# Side-chain changes at a nanobody's interface with a helix-turn-helix regulator

The site on this target, a helix-turn-helix transcriptional regulator from Actinomycetes, poses a problem of mixed chemistry. A glycine–proline loop lies among helices bearing charged side chains and strands bearing valines and serines. A binder has to cover nonpolar surface while compensating any polar groups it removes from water.

Target sequence: MIDGSCQTFVSDCQVRAAAELINHAWDPVVLSALRLGPTRRKELLMRIAGVSDKVLTQALQRLQARGLVVKVSSTDQASGRAGVVYQLSMLGESFANGPLAQLAQWAADNQDELVGPSATS

Starting nanobody: QVQLVESGGGLVQPGGRLRLSCAASGFTFDISHVQWYRQSPGTERELVAAINLNYDYPDYGDSVKGRFTISRDNAKTTVYLEMNSLKPEDTATYYCSAVDNGRLYWGRGTQVTVSS

Backbone model:
């Protein structure tokens, strides 16, 4: 339970607390990309169309500060190079594969009504 | 010791099918994520497909979405990549990876060649 300064409506406080996890437009996109498992920063940058290097850095910093994303060390067996990958924390997995995935599915199911023909291009 | 072994690669004509296997052994914890990557000479590795085994949620790279399917054999620690409607640009060495105890491991790869 996240304790905000909500004094009037308890369900309103919980909605705001959840919404704060995805306040920035790119944060849920990064979380969704990490549902695929541990990922190098370079791979995230290439896979998330339209994100800039600076914006991705800021998103990762926010998500780490919120405890949704962690950095782990990795050794690439084929090259032997040590590296850093990002992955979802346990809390991040719960959010990304639960409510966030449901939001994405709802948006996909309602795509034609939410996005006019010109918005998809 | 953790070991991932890919198999099922080969030569196939455009429009053909292949099924790759990734067999896992020596894991000290249950496998939570399995990823398939591919790499052609002179390029960087590309994520092809992934599955989160705890949430039974597969996802795919844009270039293979609709043509490839990742799945698993619950009775064995084996993950599969079914590849349909293969194209010459799918030619690559395919690698699987998995996480055990917070560490990412890679297999040695299996070659897939799509040509007339």
């Amino acid at each position: 339970m996240i304790d905000g300064s909500c004094q009037t409506f308890v369900s309103d406080c919980q909605v705001r607390a959840a919404a704060e996890l995805i306040n920035h437009a790119w944060d849920p996109v990064v979380l969704s990309a990490l549902r695929l498992g541990p990922t190098r920063r370079k791979e995230l940058l290439m896979r998330i169309a339209g994100v800039s290097d600076k914006v991705l850095t800021q998103a990762l910093q926010r998500l780490q500060a919120r405890g949704l994303v962690v950095k782990v060390s990795s050794t690439d067996q084929a090259s032997g190079r040590a590296g850093v990958v990002y992955q979802l924390s346990m809390l991040g997995e719960s959010f990304a594969n639960g409510p966030l995935a449901q939001l994405a599915q709802w948006a996909a199911d309602n795509q034609d009504e939410l996005v006019g023909p010109s918005a998809t291009s | 010791q953790v070991q991932l072994v890919e198999s099922g690669g080969g030569l196939v004509q455009p429009g053909g099918r292949l099924r790759l296997s990734c067999a896992a052994s020596g894991f000290t914890f249950d496998i939570s994520h399995v990823q398939w990557y591919r790499q052609s000479p002179g390029t960087e590795r590309e994520l092809v497909a992934a599955i989160n085994l705890n949430y039974d949620y597969p996802d795919y790279g844009d270039s293979v979405k609709g043509r490839f399917t990742i799945s698993r054999d619950n009775a064995k620690t084996t993950v599969y990549l079914e590849m349909n409607s293969l194209k010459p640009e799918d030619t690559a060495t395919y690698y699987c990876s998995a996480v055990d105890n917070g560490r990412l491991y890679w297999g040695r790869g299996t070659q897939v060649t799509v040509s007339s």

All structures and effects on binding described here are computed rather than measured, and may be mistaken. Residues are numbered sequentially along each chain, not by an antibody scheme. Each variant changes the binder in the baseline, meaning the best design up to that point.

## Variant 1: Ala50→Phe, Tyr57→Ser and Gly102→Trp

In CDR2, Ala50 rests against target Leu36, while Tyr57 lies against and hydrogen-bonds to target Arg35. Gly102 in CDR3 grazes target Val72. The variant is predicted to bind worse and is dropped. It yields no reliable pose, so crowding by the new rings and loss of the tyrosine's contacts are only possible explanations.

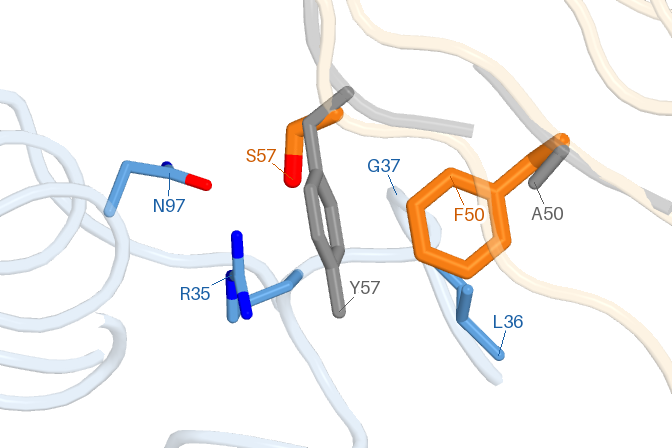
Ala50→Phe and Tyr57→Ser are overlaid on the earlier pose, with old side chains gray, new ones orange, and target residues including Arg35 and Leu36 blue. Throughout, dashed lines are the polar contacts of just the one model drawn; the text counts only contacts that most of the models share.

## Variant 2: Phe29→Glu, Gly102→Arg and Arg103→Ile

Phe29 in CDR1 and Arg103 in CDR3 make no lasting target contact, and Gly102 only brushes target Val72. Predicted binding is greatly improved, and all three changes enter the baseline. Arg102 lies against target Val70 and forms a backbone-to-backbone hydrogen bond with target Ser73, while Ile103 skims target Val72 and Ser73. Pairing with this strand may anchor CDR3, although no single change can be credited.

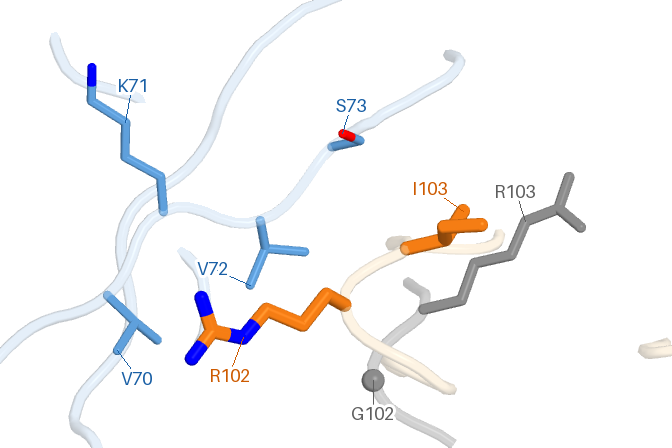
Gly102→Arg and Arg103→Ile are shown beside target Val70 through Ser73.

## Variant 3: Gln35→Val

Binder Gln35, in CDR1, hydrogen-bonds to the backbone of target Leu36 and Pro38 and sits against target Gly37 and Pro38. Computed binding goes down with valine, so glutamine stays. Valine makes only marginal contact with Leu36 and Pro38. The likely cost is the lost amide, which can reach and satisfy the target's backbone polar groups.

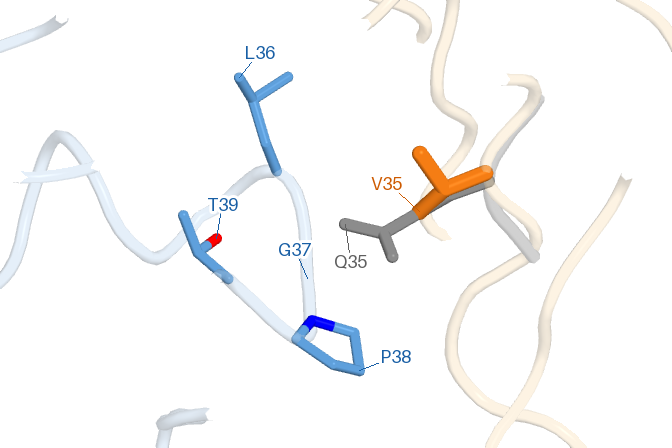
Gln35→Val is shown with target Leu36 through Thr39.

## Variant 4: His33→Asn

His33 in CDR1 covers target Gly37 and Pro38 and hydrogen-bonds to target Glu93. This variant is predicted to bind better and becomes the baseline. Asn33 keeps the Gly37 contact and the Glu93 bond but leaves Pro38, and binder Tyr55 gains a hydrogen bond to the backbone of target Ser94. A smaller donor may fit more easily between loop and helix.

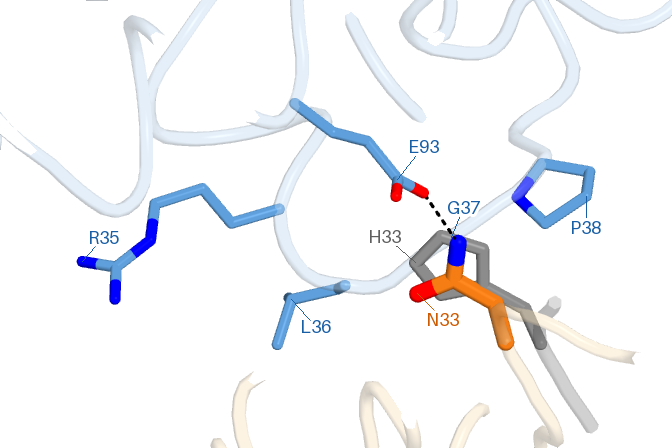
His33→Asn appears with target residues including Gly37, Pro38 and Glu93.

## Variant 5: Asn101→Met

Asn101 in CDR3 has no persistent partner on the target. Predicted binding is essentially unchanged, and the baseline stands. Methionine finds no partner either, which probably explains why trading a polar side chain for a nonpolar one matters little.

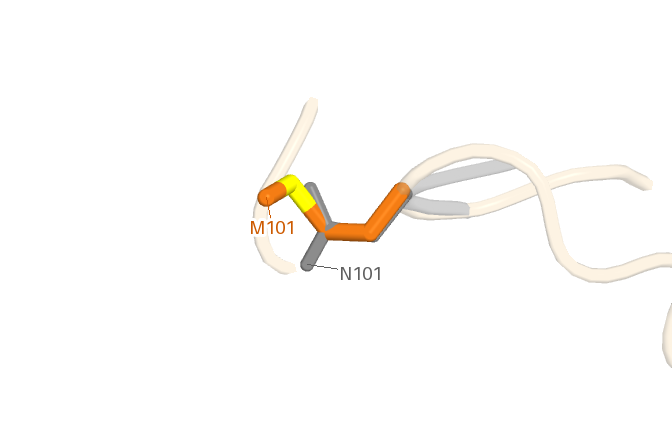
Asn101→Met is shown with no target residue near enough to draw.

## Variant 6: Tyr55→Val and Arg102→Trp

Tyr55 in CDR2 lies against target Glu93 and Asn97 and bonds to the Ser94 backbone. Arg102 contacts target Val70 and pairs with the Ser73 backbone. Together the changes are predicted to weaken binding greatly, and neither is kept. No trustworthy pose emerges. Valine may cover too little of the helix, and tryptophan may fit poorly beside the strand.

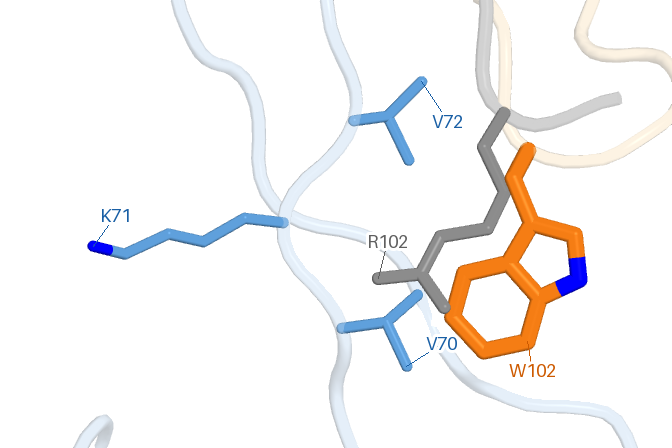
Arg102→Trp is shown near target Val70, Lys71 and Val72.

## Variant 7: Gln35→Leu and Ile103→Val

Gln35 bonds to the target backbone at Leu36 and Pro38, whereas Ile103 lightly touches target Val72 and Ser73. Computed binding goes down sharply, and the pair is discarded. Leu35 touches Pro38 without the hydrogen bonds, and Val103 keeps isoleucine's faint contacts. Binder Asn33 loses its bond to target Glu93, and binder Leu47 leaves target Arg47. The missing amide is the likelier cause, though it is not isolated here.

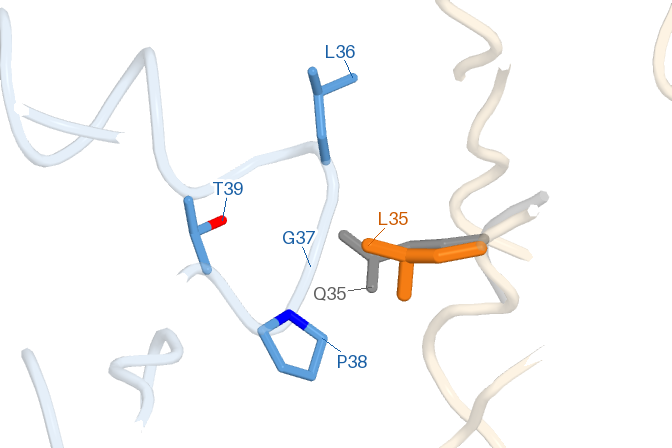
Gln35→Leu appears beside target Leu36 through Thr39.

## Variant 8: Pro58→Thr and Asn101→Met

Neither Pro58 in CDR2 nor Asn101 engages the target steadily. The pair is predicted to strengthen binding and is carried forward. The contacts do not explain this: neither new residue engages the target, and binder Tyr55 loses its bond to target Ser94. Since Asn101→Met alone is neutral, replacing the rigid proline probably contributes, by itself or in combination.

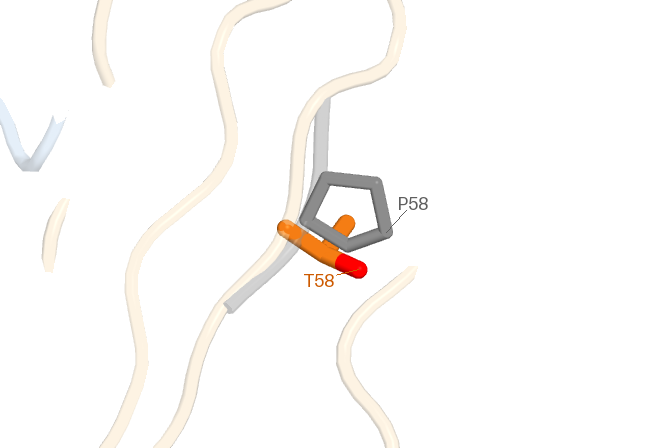
Pro58→Thr is shown with no target residue within drawing range.

## Variant 9: Leu104→Phe

Leu104 in CDR3 nestles among target Pro38, Ser74 and Val85, and its backbone pairs with that of target Ser73. The variant is predicted to bind far worse, so leucine remains. Phenylalanine touches the same residues, but the pose shifts and its backbone pairs with target Thr75 and Gln77. Despite new contacts elsewhere, binder Asn33 and Gln35 lose their bonds to target Glu93 and Pro38, respectively. The larger ring appears to push the binder out of register.

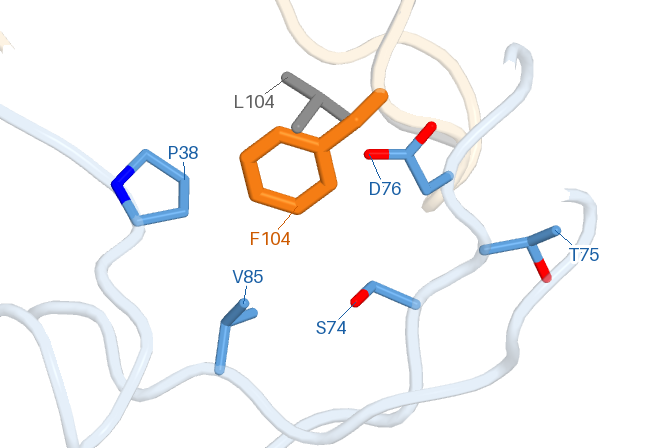
Leu104→Phe is shown near target Pro38, Ser74, Thr75 and Val85, with the old binder overlaid on the new pose.

## Variant 10: Ile103→Glu

Ile103 makes glancing contact with target Val72 and Ser73. Computed binding holds about level, and isoleucine is retained. Glu103 settles against Ser73, while binder Gln35 loses its close packing with target Pro38. Tolerance of a charge suggests that position 103 stays largely exposed to water.

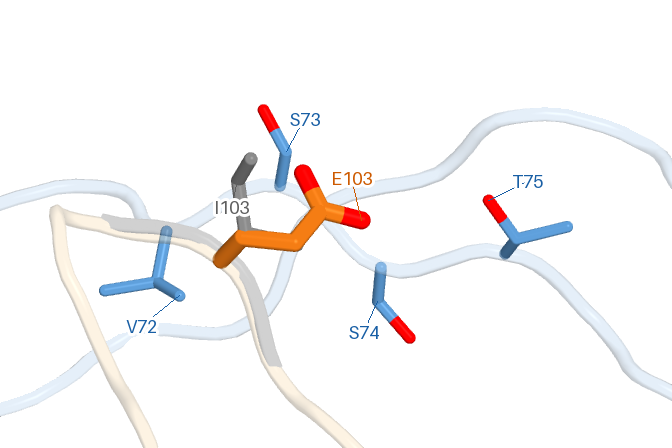
Ile103→Glu is shown along target Val72 through Thr75.

## Variant 11: Ser32→His, Gln35→Arg and Asn52→Arg

Ser32 in CDR1 grazes target Glu93, Asn52 in CDR2 hydrogen-bonds to it, and Gln35 holds the target backbone at Leu36 and Pro38. Predicted binding is greatly reduced, and the changes are dropped. The binder cannot be placed with confidence. Long arginines may not fit where compact amides do, but the individual effects are unresolved.

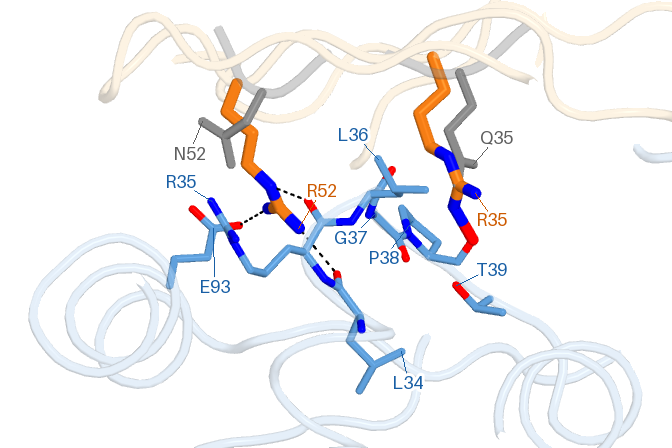
Gln35→Arg and Asn52→Arg appear with target Leu34 through Thr39 and Glu93.

## Variant 12: Ala50→Phe and Tyr55→Arg

Ala50 touches target Leu36, and Tyr55 spans target Glu93 and Asn97. This combination is predicted to bind much worse and is set aside. Phe50 spreads over target Arg35, Leu36 and Gly37, Arg55 retains only Asn97, and binder Asn33 loses contact with Gly37. Either crowding at position 50 or loss of the ring at 55 could be responsible.

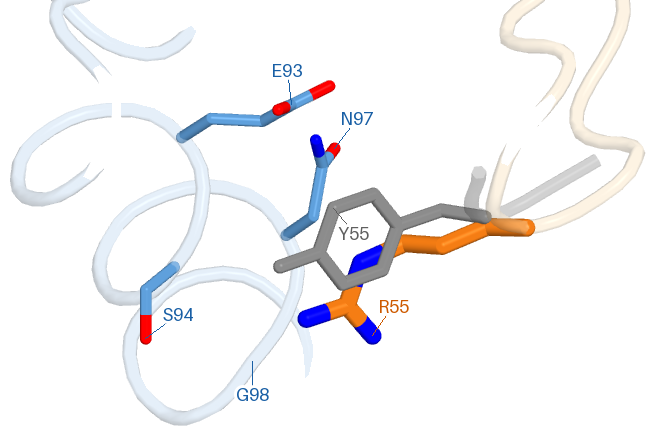
Tyr55→Arg is shown with target Glu93, Ser94, Asn97 and Gly98.

## Variant 13: Tyr55→Trp

The ring of Tyr55 rests on the target helix at Glu93 and Asn97. With tryptophan, predicted binding is about the same, so tyrosine stays. Trp55 covers target Ser94 and Asn97, and binder Ser32 gains a hydrogen bond to target Glu93. Either aromatic face seems adequate for this surface.

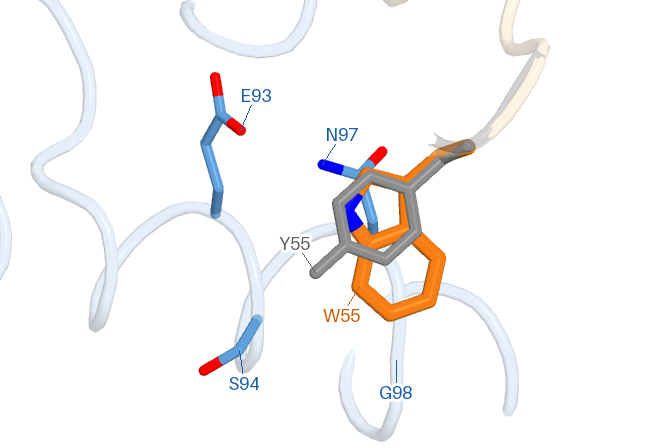
Tyr55→Trp appears beside target Glu93, Ser94, Asn97 and Gly98.

## Variant 14: Arg102→Leu

Arg102 leans on target Val70 and shares a backbone hydrogen bond with target Ser73. Computed binding hardly moves, leaving the baseline in place. Leucine keeps the backbone bond but gives up Val70, suggesting that neither that contact nor the positive charge is essential.

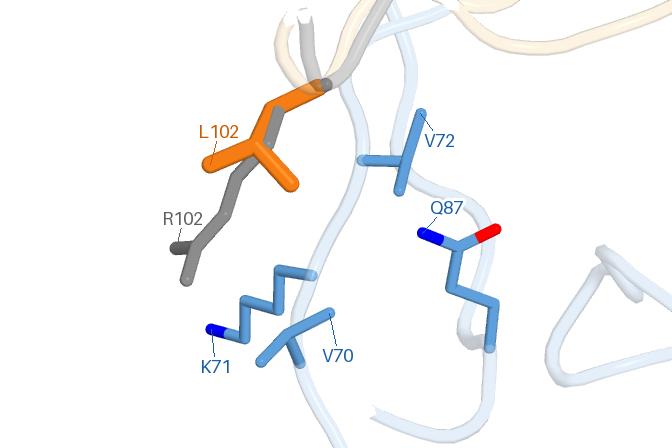
Arg102→Leu is shown with target Val70, Lys71, Val72 and Gln87.

## Variant 15: Ser32→Met and Leu104→Tyr

Ser32 just reaches target Glu93. Leu104 sits among target Pro38, Ser74 and Val85 and pairs with Ser73. The changes are predicted to weaken binding severely and are not adopted. The pose shifts, with Met32 on Pro38 and Tyr104 bonding to the target backbone at Pro38, Arg40, Thr75 and Gln77. Binder Asn33 trades target Glu93 for backbone partners, and binder Gln35 loses its bond to target Leu36. The resemblance to Leu104→Phe suggests that a ring at 104 again displaces the binder, though Met32 may contribute.

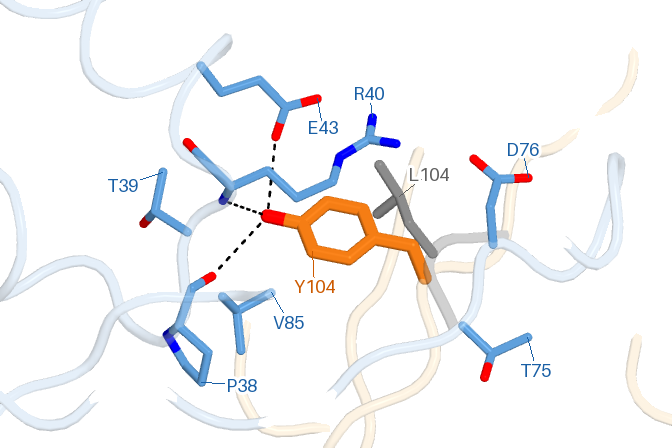
Leu104→Tyr is shown near target Pro38, Arg40, Thr75 and Val85, with the old binder overlaid on the new pose.

## Variant 16: Arg102→Trp

Arg102, which contacts target Val70 and the Ser73 backbone, now becomes tryptophan with no accompanying change. Predicted binding is reduced, and arginine is kept. Tryptophan preserves both interactions, so the contacts leave the decline unexplained. The larger loss in variant 6 suggests that Tyr55→Val carries its own cost, although the baselines differ.

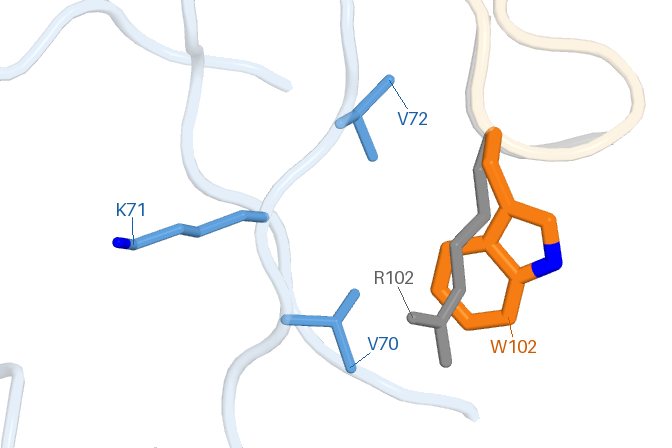
Arg102→Trp appears alongside target Val70, Lys71 and Val72.

## Variant 17: Asn52→Ile

Asn52 hydrogen-bonds to target Glu93. Computed binding goes down steeply with isoleucine, and asparagine remains. Ile52 lies against target Arg35 instead. Binder Asn33 loses both target Gly37 and Glu93, and binder Gln35 no longer packs against target Pro38. A branched hydrocarbon cannot donate a hydrogen bond to the carboxylate, and it seems to unsettle its neighbours too.

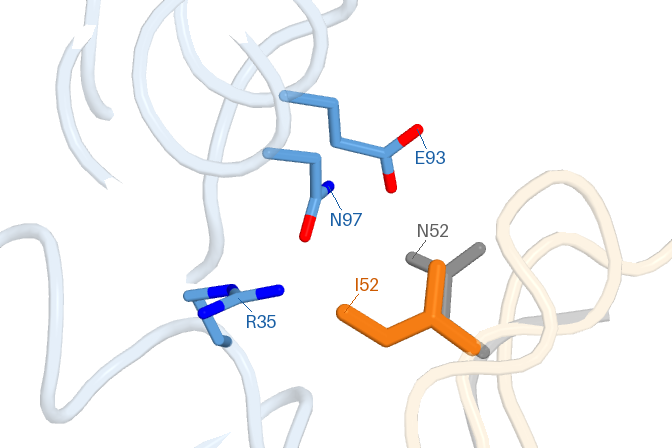
Asn52→Ile is shown with target Arg35, Glu93 and Asn97.

## Variant 18: Gln35→Phe

Gln35 lies over target Gly37 and Pro38, bonding to the backbone of Leu36 and Pro38. The variant is predicted to bind far worse and is discarded. No dependable pose results, but phenylalanine lacks the amide and may also be too bulky for the space against the loop.

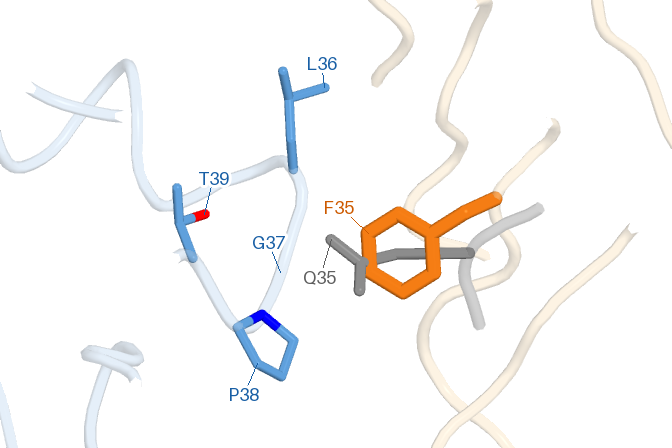
Gln35→Phe appears with target Leu36 through Thr39.

## The resulting design

The best design is variant 8, which is predicted to bind far better than the starting nanobody and has a confidently modelled interface. It carries Phe29→Glu, His33→Asn, Pro58→Thr, Asn101→Met, Gly102→Arg and Arg103→Ile.

Final sequence: QVQLVESGGGLVQPGGRLRLSCAASGFTEDISNVQWYRQSPGTERELVAAINLNYDYTDYGDSVKGRFTISRDNAKTTVYLEMNSLKPEDTATYYCSAVDMRILYWGRGTQVTVSS

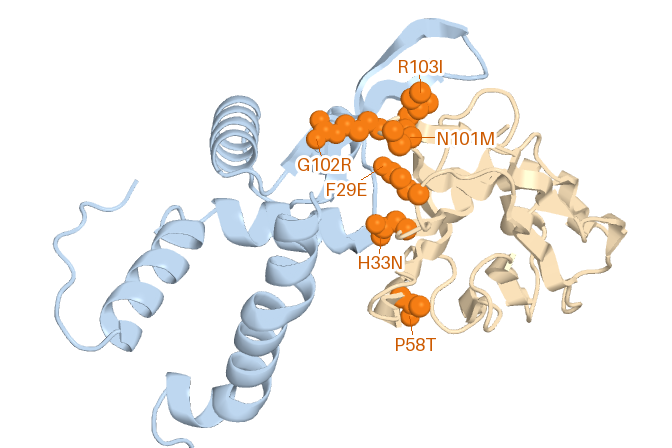
The final complex shows the target in pale blue and the binder in pale orange, with side chains that differ from the start as orange spheres.

## What this target wants from a binder

The predictions favor amides at the centre of the interface: binder Gln35 for the backbone of target Leu36 and Pro38, and binder Asn33 and Asn52 for target Glu93. Every variant that replaces Gln35 or Asn52 is predicted to bind worse.

Along the target strand, they favor CDR3 backbone pairing with Ser73, with leucine at binder position 104 against target Pro38 and Val85. Binder position 102 accepts arginine or leucine, and 103 accepts isoleucine or glutamate. An aromatic residue at 55 suits the helix around target Asn97. The binder's framework adds untested contacts, including Tyr37 with target Glu43 and a salt bridge from Glu44 to target Lys42.

The predictions disfavor nonpolar side chains at binder positions 35 and 52, aromatic rings at 104 and tryptophan at 102. Phenylalanine at 50 is suspect, though never tested alone. New contacts are not expected to improve binding when they come with a shifted pose that breaks the central hydrogen bonds.